# Designing a nanobody against Oscillibacter RimM

The starting nanobody sat against its target, the ribosome maturation factor RimM from Oscillibacter, using all three CDR loops and part of its framework. Structures and outcomes throughout came from computation rather than measurement.

Target: MKCEFVPVGRIVGVHGIRGELRVLPLEGGADFLSGFKTFYLDGQAAVPAACRVHKGMALLKLEGVEDRTAAEALRGKELLVRRGDARLPAGEYFDAELLGLDVYDGETGDCVGELVRVDRYPASKVYTVRGVKEFLVPAVKDAFILGVDLENNRMDIRMWEGLAE

Starting nanobody: QVKLEESGGGLVQAGGSLRLSCAASGSTSGIDEMGWFRQAPGKEREFVADIEFDDGEEYYADSVKGRFTIYRDNYKNTVYLQMNSLKPEDTAVYYCNADFFYTGKQYWGQGTQVTVSS

Predicted starting complex, target first:
């Protein structure tokens, strides 16, 4: 999948009465969100006026969002950025870039399915692969995730007895 | 699942007071804030007040500052809205809200009617 835009945050609430949005980071933590000069919200540019970290989330002030009512109308929406404006550590990818990858057993070379879902938890990330059956793969580099090649739509994983059960 | 139960609404004359309460039950671990919204007939739901559970910060709509006070019971997942100096324009259904920041989930009560007669 070629992603011109990637989601980086989800508006999960409102802070105060002056339009600050509570944004849950989808990648890189809350301070990652402070590095962008333009977000996209429902396909329209949204310019940050301020961004600060608060309790593991970003408090984001957008130009033109000046009161609680306007901010509440944005709840539930995703903030996107241009993929070219975002930098992740080498070998890390946005979840949207991974969806739809063909998944291979790194030892045998056999296709074992397609990556159909990424689930994020406080201390972990888990991929769901749909082959003959759906199975879960811990998103742990080198232990289970051996490589990602977005150009060839491919992820290589370490198959363990029981993963596909 | 969280269940919110409001009480304390009713009919009151202008200048009077009411205290609303909202008790949260069920899977209440992890509630990050609770608060109140209101909706008058023919109008959109609007924010009234909330209180953050972690640090006790309180926020009020400009229309109610100085008249309404939100506070939390230290021993229960219950919040109160003390409404003083009530005006006819405060007439609305008041909804309790509980908010989980990290999941983005909100829970809403059924609402309690507040009617302020002139």
């Amino acid at each position: 999948m070629k992603c011109e835009f990637v989601p980086v945050g989800r508006i999960v609430g409102v802070h105060g009465i002056r339009g600050e949005l509570r944004v849950l980071p989808l990648e890189g933590g809350a301070d990652f969100l402070s590095g962008f000069k333009t977000f996209y919200l429902d396909g329209q540019a949204a310019v940050p006026a301020a961004c600060r970290v608060h309790k593991g989330m970003a408090l984001l002030k957008l130009e033109g969002v000046e009161d609680r009512t306007a901010a509440e109308a944005l709840r539930g929406k995703e903030l996107l950025v241009r993929r070219g404006d975002a930098r992740l550590p080498a070998g890390e990818y946005f979840d949207a870039e991974l969806l739809g990858l063909d998944v291979y057993d790194g030892e045998t070379g056999d296709c074992v399915g397609e990556l159909v879902r990424v689930d994020r938890y406080p201390a972990s990330k888990v991929y769901t692969v749909r082959g003959v059956k759906e199975f879960l793969v811990p998103a742990v580099k080198d232990a289970f995730i051996l490589g990602v090649d977005l150009e060839n739509n491919r992820m290589d994983i370490r198959m363990w007895e029981g993963l596909a059960e | 699942q969280v269940k919110l139960e409001e009480s304390g609404g009713g009919l009151v004359q202008a200048g009077g007071s009411l205290r609303l309460s909202c008790a949260a039950s069920g899977s209440t671990s992890g509630i990050d804030e609770m608060g109140w919204f209101r909706q008058a007939p023919g109008k959109e739901r609007e924010f009234v007040a909330d209180i953050e559970f972690d640090d006790g910060e309180e926020y009020y709509a400009d229309s109610v500052k100085g008249r309404f006070t939100i506070y939390r019971d230290n021993y229960k997942n219950t919040v109160y809205l003390q409404m003083n100096s009530l005006k006819p324009e405060d007439t609305a259904v008041y909804y309790c809200n509980a908010d989980f920041f990290y999941t983005g989930k909100q829970y809403w009560g059924q609402g309690t009617q507040v009617t302020v007669s002139s």

With each chain numbered sequentially, the binder's Glu33, Asp50, Glu52, Asp54, Asp62 and Asp99 formed salt bridges across a basic surface made of RimM's Arg18, Arg22, Lys55, Arg68 and Arg75. Aromatic side chains supplied much of the packing. Each design was built on the best so far, called the parent sequence.

1. Asp99→Thr/Tyr102→Leu changed two CDR3 residues: the aspartate had paired with target Arg75, while the tyrosine had lain against target Met57 and hydrogen-bonded to the Lys55 backbone. Computationally, this design bound far less favorably than the parent sequence. No reliable pose emerged, and either lost polar interaction could have been responsible.

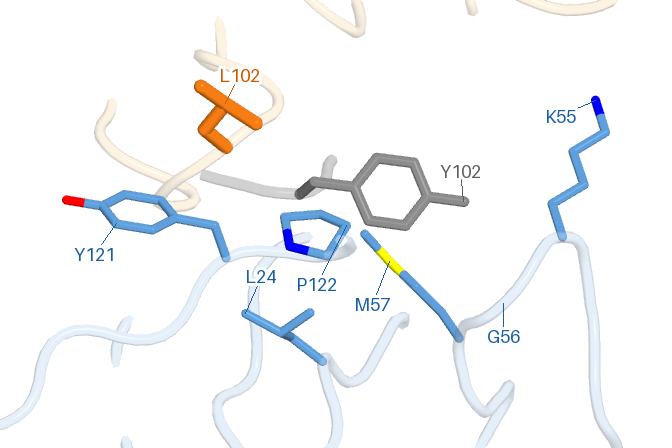
Tyr102→Leu is shown with the old side chain gray, the new one orange, and target residues including Lys55 and Met57 blue. Dashes in these pictures mark polar contacts in a single prediction; the text follows the consensus of the predictions, so the two can differ.

2. Tyr59→Phe/Tyr102→Arg replaced the same CDR3 tyrosine and one in CDR2, which had hydrogen-bonded to target His15 and rested on Gly16. The mutations tightened predicted binding, and both were carried forward. Phe59 covered target His15 and Gly16, Arg102 grazed target Val12, Leu24 and Met57, and binder Gln106 gained a hydrogen bond to target Arg75. The hydroxyl at 59 seemed dispensable, though neither mutation could be credited alone.

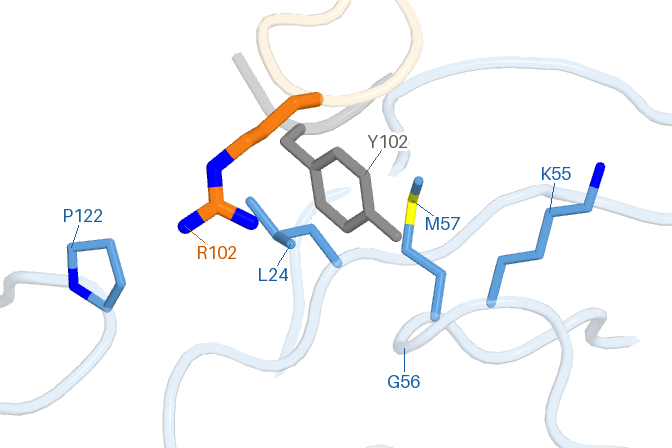
Tyr102→Arg is shown beside target Leu24, Lys55 and Met57.

3. Phe59→Leu/Thr103→Asn exchanged the ring over target His15 and Gly16, along with a CDR3 threonine that had no lasting contact. The model indicated a much weaker interface and could not place the binder with confidence. Branched leucine may have fitted this histidine and glycine surface less well than a flat ring.

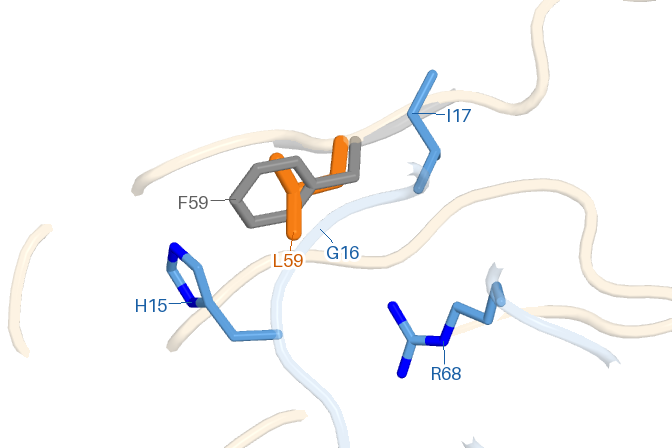
Phe59→Leu is shown with target His15, Gly16, Ile17 and Arg68.

4. Glu52→Lys/Phe59→Met altered that ring again, plus a CDR2 glutamate that had engaged target His15 and Arg22. Predicted binding compared very poorly with the parent sequence. Lys52 only brushed target His15, Met59 lay on target Gly16 and Ile17, and the salt bridge from binder Asp55 to target Lys55 disappeared. A positive charge in such basic surroundings was probably costly, as losing the ring may also have been.

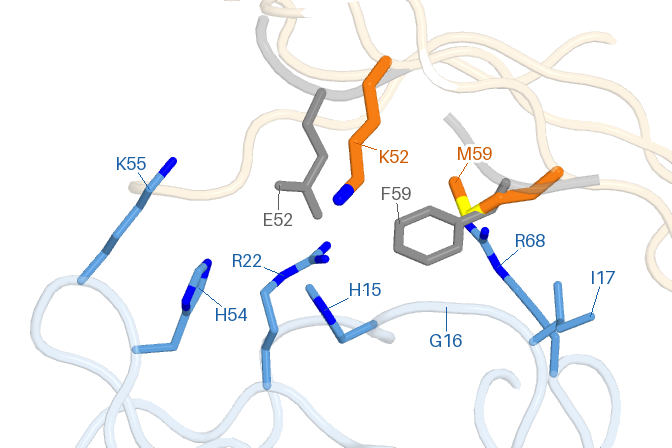
Glu52→Lys/Phe59→Met is shown among target His15, Gly16, Ile17, Arg22 and Lys55.

5. Phe101→Val/Gly104→Ile shrank a CDR3 residue packed against target Arg22 and Met57, and enlarged one that had skimmed target Val12 and Arg75. Together they greatly loosened modelled binding. Val101 kept the same partners and Ile104 reached target Arg10 and Val12, while binder Gln106 lost its hydrogen bond. Valine plausibly covered less surface, although the added bulk at 104 could have contributed.

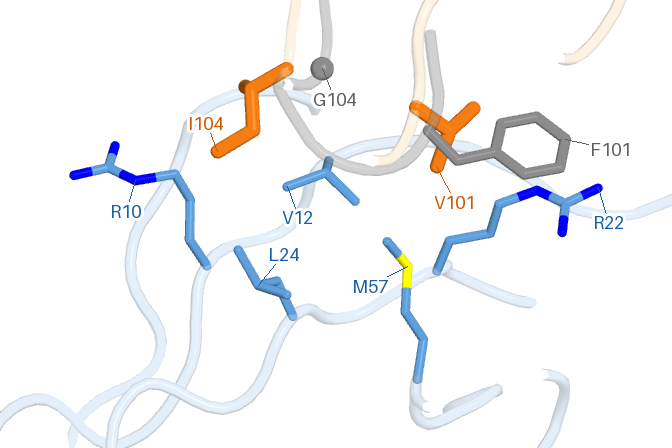
Phe101→Val/Gly104→Ile is shown with target Arg10, Val12, Arg22 and Met57.

6. Glu58→Ile/Phe101→Trp replaced a CDR2 glutamate with no regular partner and enlarged the ring against target Arg22 and Met57. In the model, the interface strengthened, and this became the parent sequence. Ile58 remained unengaged, Trp101 kept both neighbors, and binder Gln106 lost its hydrogen bond. The broader indole may have suited arginine's flat charged group and methionine's nonpolar side chain, though its effect was not isolated.

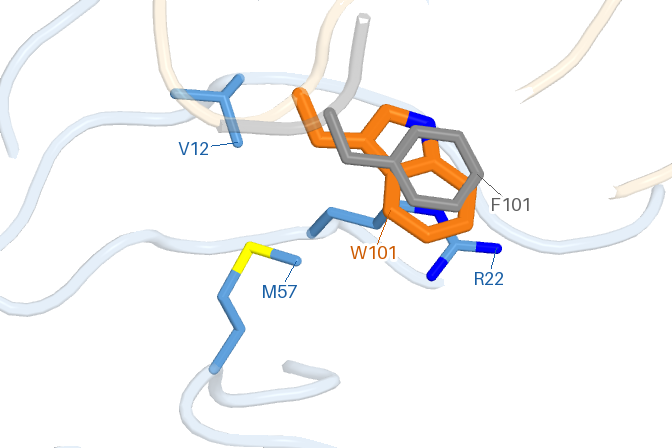
Phe101→Trp is shown beside target Val12, Arg22 and Met57.

7. Phe59→Leu/Asp99→Ala substituted the ring on target His15 and Gly16 and the acid paired with target Arg75. Computed binding fell far below that of the parent sequence, with no dependable pose. Leucine again removed the flat ring, and alanine offered the arginine no polar partner; either might explain the result.

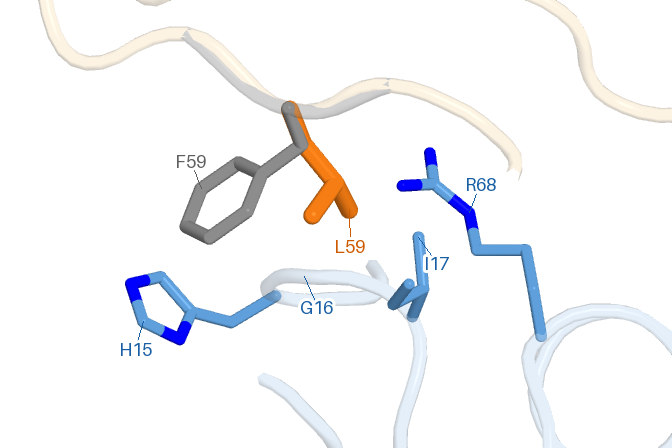
Phe59→Leu is laid onto the earlier design's pose, near target His15, Gly16 and Ile17.

8. Glu57→Ile/Gly104→Ala changed a CDR2 glutamate hydrogen-bonded to target His15 and the glycine just touching target Val12. The pair loosened predicted binding considerably. Ala104 settled against that valine, but Ile57 found no partner, and binder Asp62 lost its salt bridge to target Arg18. The small gain in packing apparently could not repay the polar losses.

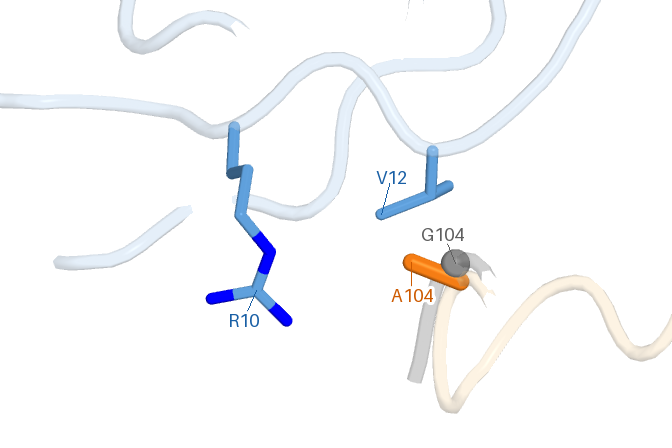
Gly104→Ala is shown next to target Arg10 and Val12.

9. Glu33→Asp/Trp101→Thr shortened the CDR1 acid paired with target Arg68 and replaced the indole on target Arg22 and Met57. The model gave a far weaker interface, and the binder's placement was uncertain. As with valine, a small residue at 101 was a likely cause, though the shorter acid could not be excluded.

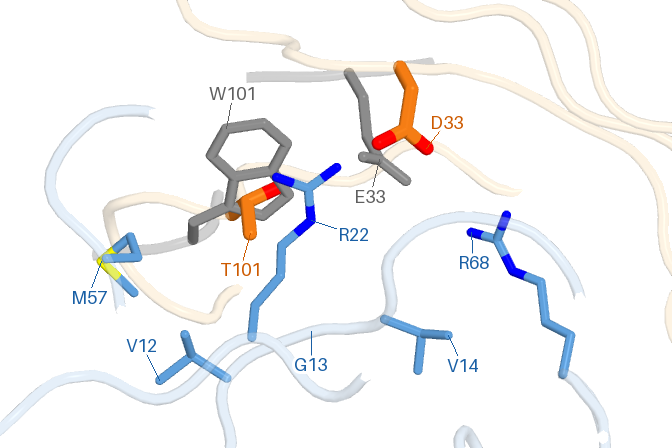
Glu33→Asp/Trp101→Thr is shown with target Arg22, Met57 and Arg68.

10. Phe59→Tyr/Trp101→Phe restored the starting rings at two sites, one facing target His15 and Gly16, the other Arg22 and Met57. Computationally, this design bound less favorably than the parent sequence. Both rings still packed there, and binder Tyr59 and Glu52 hydrogen-bonded to target His15 while binder Glu57 let go. The new bonds seemingly did not offset that loss and the smaller ring at 101.

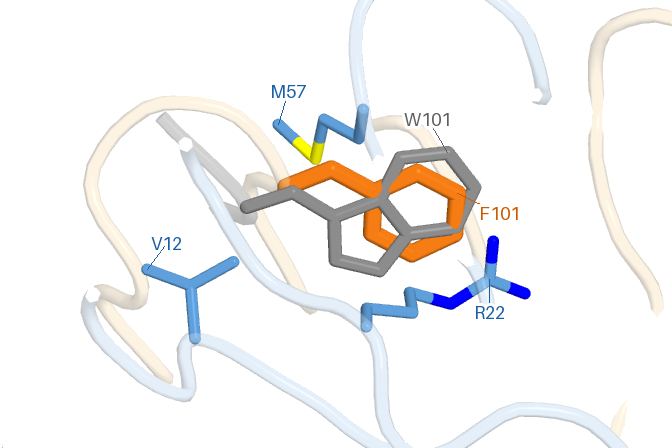
Trp101→Phe is shown near target Val12, Arg22 and Met57.

11. Asp99→Asn/Gly104→Asp neutralized the partner of target Arg75 and put an acid where glycine had grazed target Val12. These mutations roughly preserved predicted binding, and the parent sequence stayed unchanged. Asn99 hydrogen-bonded to the same arginine, Asp104 lay against target Arg10 and Val12, and binder Glu33 lost its salt bridge. A neutral polar group may have sufficed at 99, unless the new acid was compensating.

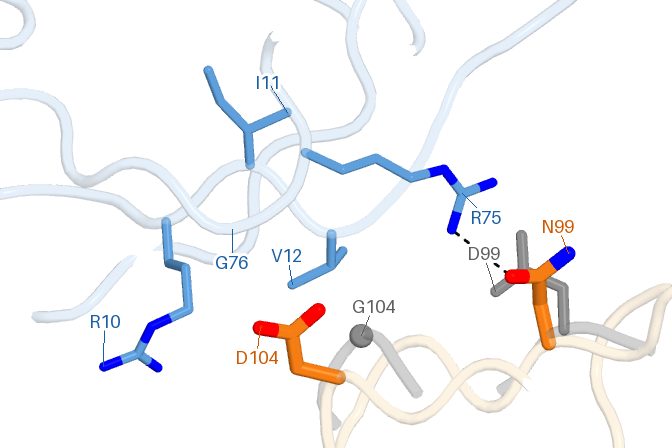
Asp99→Asn/Gly104→Asp is shown with target Arg10, Val12 and Arg75.

12. Glu33→Thr/Asp55→Ile replaced acids in CDR1 and CDR2 that had paired with target Arg68 and Lys55, respectively. The modelled interface weakened sharply. Thr33 made no persistent contact, Ile55 scarcely reached target His54, and binder Glu57 lost its hydrogen bond. Since design 11 had tolerated losing the Glu33 salt bridge, removing Asp55 seemed the likelier cause.

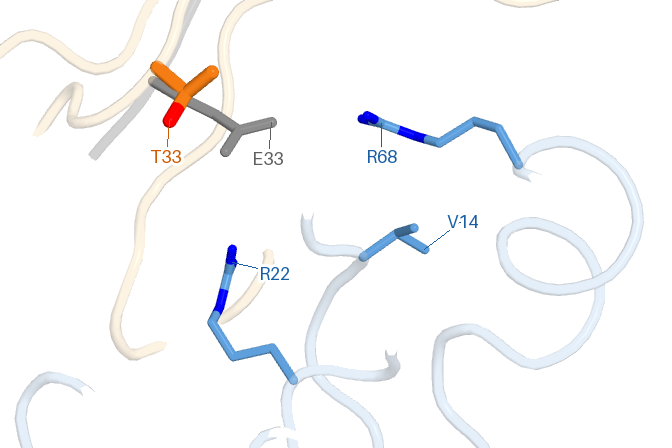
Glu33→Thr is shown beside target Val14, Arg22 and Arg68.

13. Asp54→Asn/Asp55→Leu neutralized adjacent CDR2 acids, both salt-bridged to target Lys55. Binding was predicted to be much poorer than for the parent sequence, and no convincing pose was found. The lysine probably favored negative charge here, which neither replacement supplied.

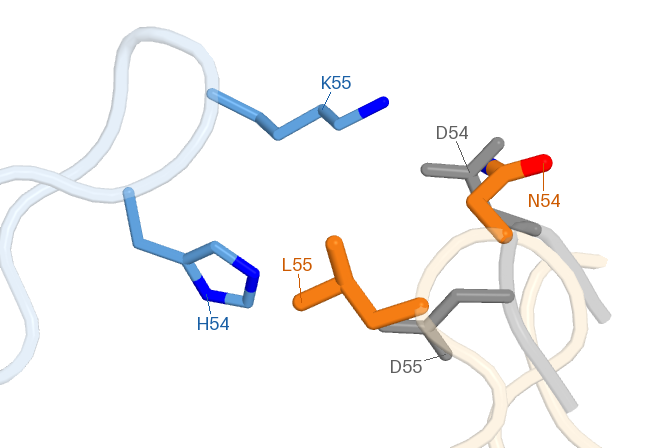
Asp54→Asn/Asp55→Leu is shown alongside target His54 and Lys55.

14. Asp99→Tyr/Thr103→Ser changed the acid facing target Arg75 and a threonine now lightly touching target Arg10. The mutations greatly loosened computed binding. The binder adopted a different pose, with Tyr99 against target Arg68 and hydrogen-bonded to Glu72, and Ser103 brushing target Arg75. Tyrosine may have been too bulky to take the aspartate's place.

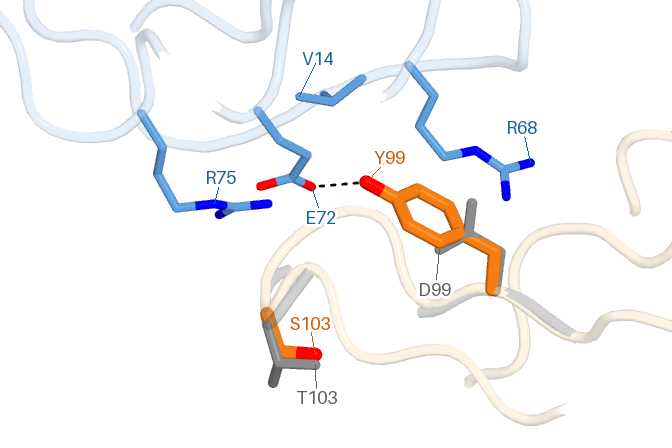
Asp99→Tyr/Thr103→Ser is shown near target Arg68, Glu72 and Arg75, with the old binder laid onto the new pose.

15. Phe53→Trp/Gln106→Arg enlarged a CDR2 ring with no stable target contact and replaced a CDR3 glutamine resting on target Arg75. The model indicated a stronger interface, and both mutations were kept. Trp53 stayed unengaged, while Arg106 retained the packing and formed a salt bridge with target Glu72. That pairing may have outweighed repulsion from target Arg68 and Arg75 and the loss of binder Glu33's salt bridge, though Trp53 could have helped indirectly.

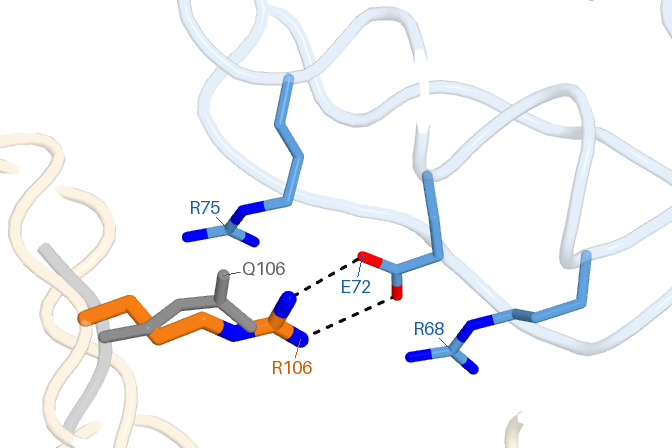
Gln106→Arg is shown among target Arg68, Glu72 and Arg75.

Design 15 was the best overall, carrying Phe53→Trp/Glu58→Ile/Tyr59→Phe/Phe101→Trp/Tyr102→Arg/Gln106→Arg. It was predicted to bind far better than the starting nanobody, with moderate confidence in its interface.

Final nanobody: QVKLEESGGGLVQAGGSLRLSCAASGSTSGIDEMGWFRQAPGKEREFVADIEWDDGEIFYADSVKGRFTIYRDNYKNTVYLQMNSLKPEDTAVYYCNADFWRTGKRYWGQGTQVTVSS

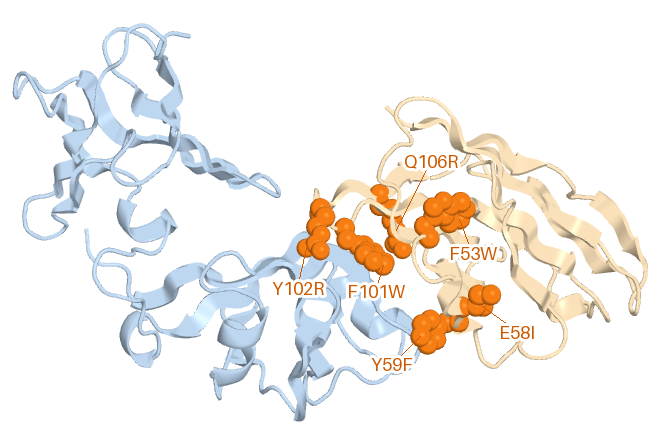
The final complex is shown with the target pale blue, the binder pale orange, and side chains that differ from the start as orange spheres.

For this face of RimM, the predictions favored an acidic CDR2: Glu52, Asp54 and Asp55 around target Lys55, with Glu52 also reaching target Arg22, and Glu57 at target His15. They favored aromatic rings at two binder positions, with phenylalanine at 59 over target His15 and Gly16, and tryptophan at 101 against target Arg22 and Met57. A compact polar residue at 99 appeared to suit target Arg75, and arginines at 102 and 106 accompanied gains. The binder's Phe37, Phe47, Asp50 and Asp62 also made contacts but were never varied.

The predictions disfavored designs that neutralized or reversed the contacting CDR2 acids, removed the ring at 59 or 101, or put alanine, threonine or tyrosine at 99. Because mutations always came in pairs, each preference at a single position remained an inference.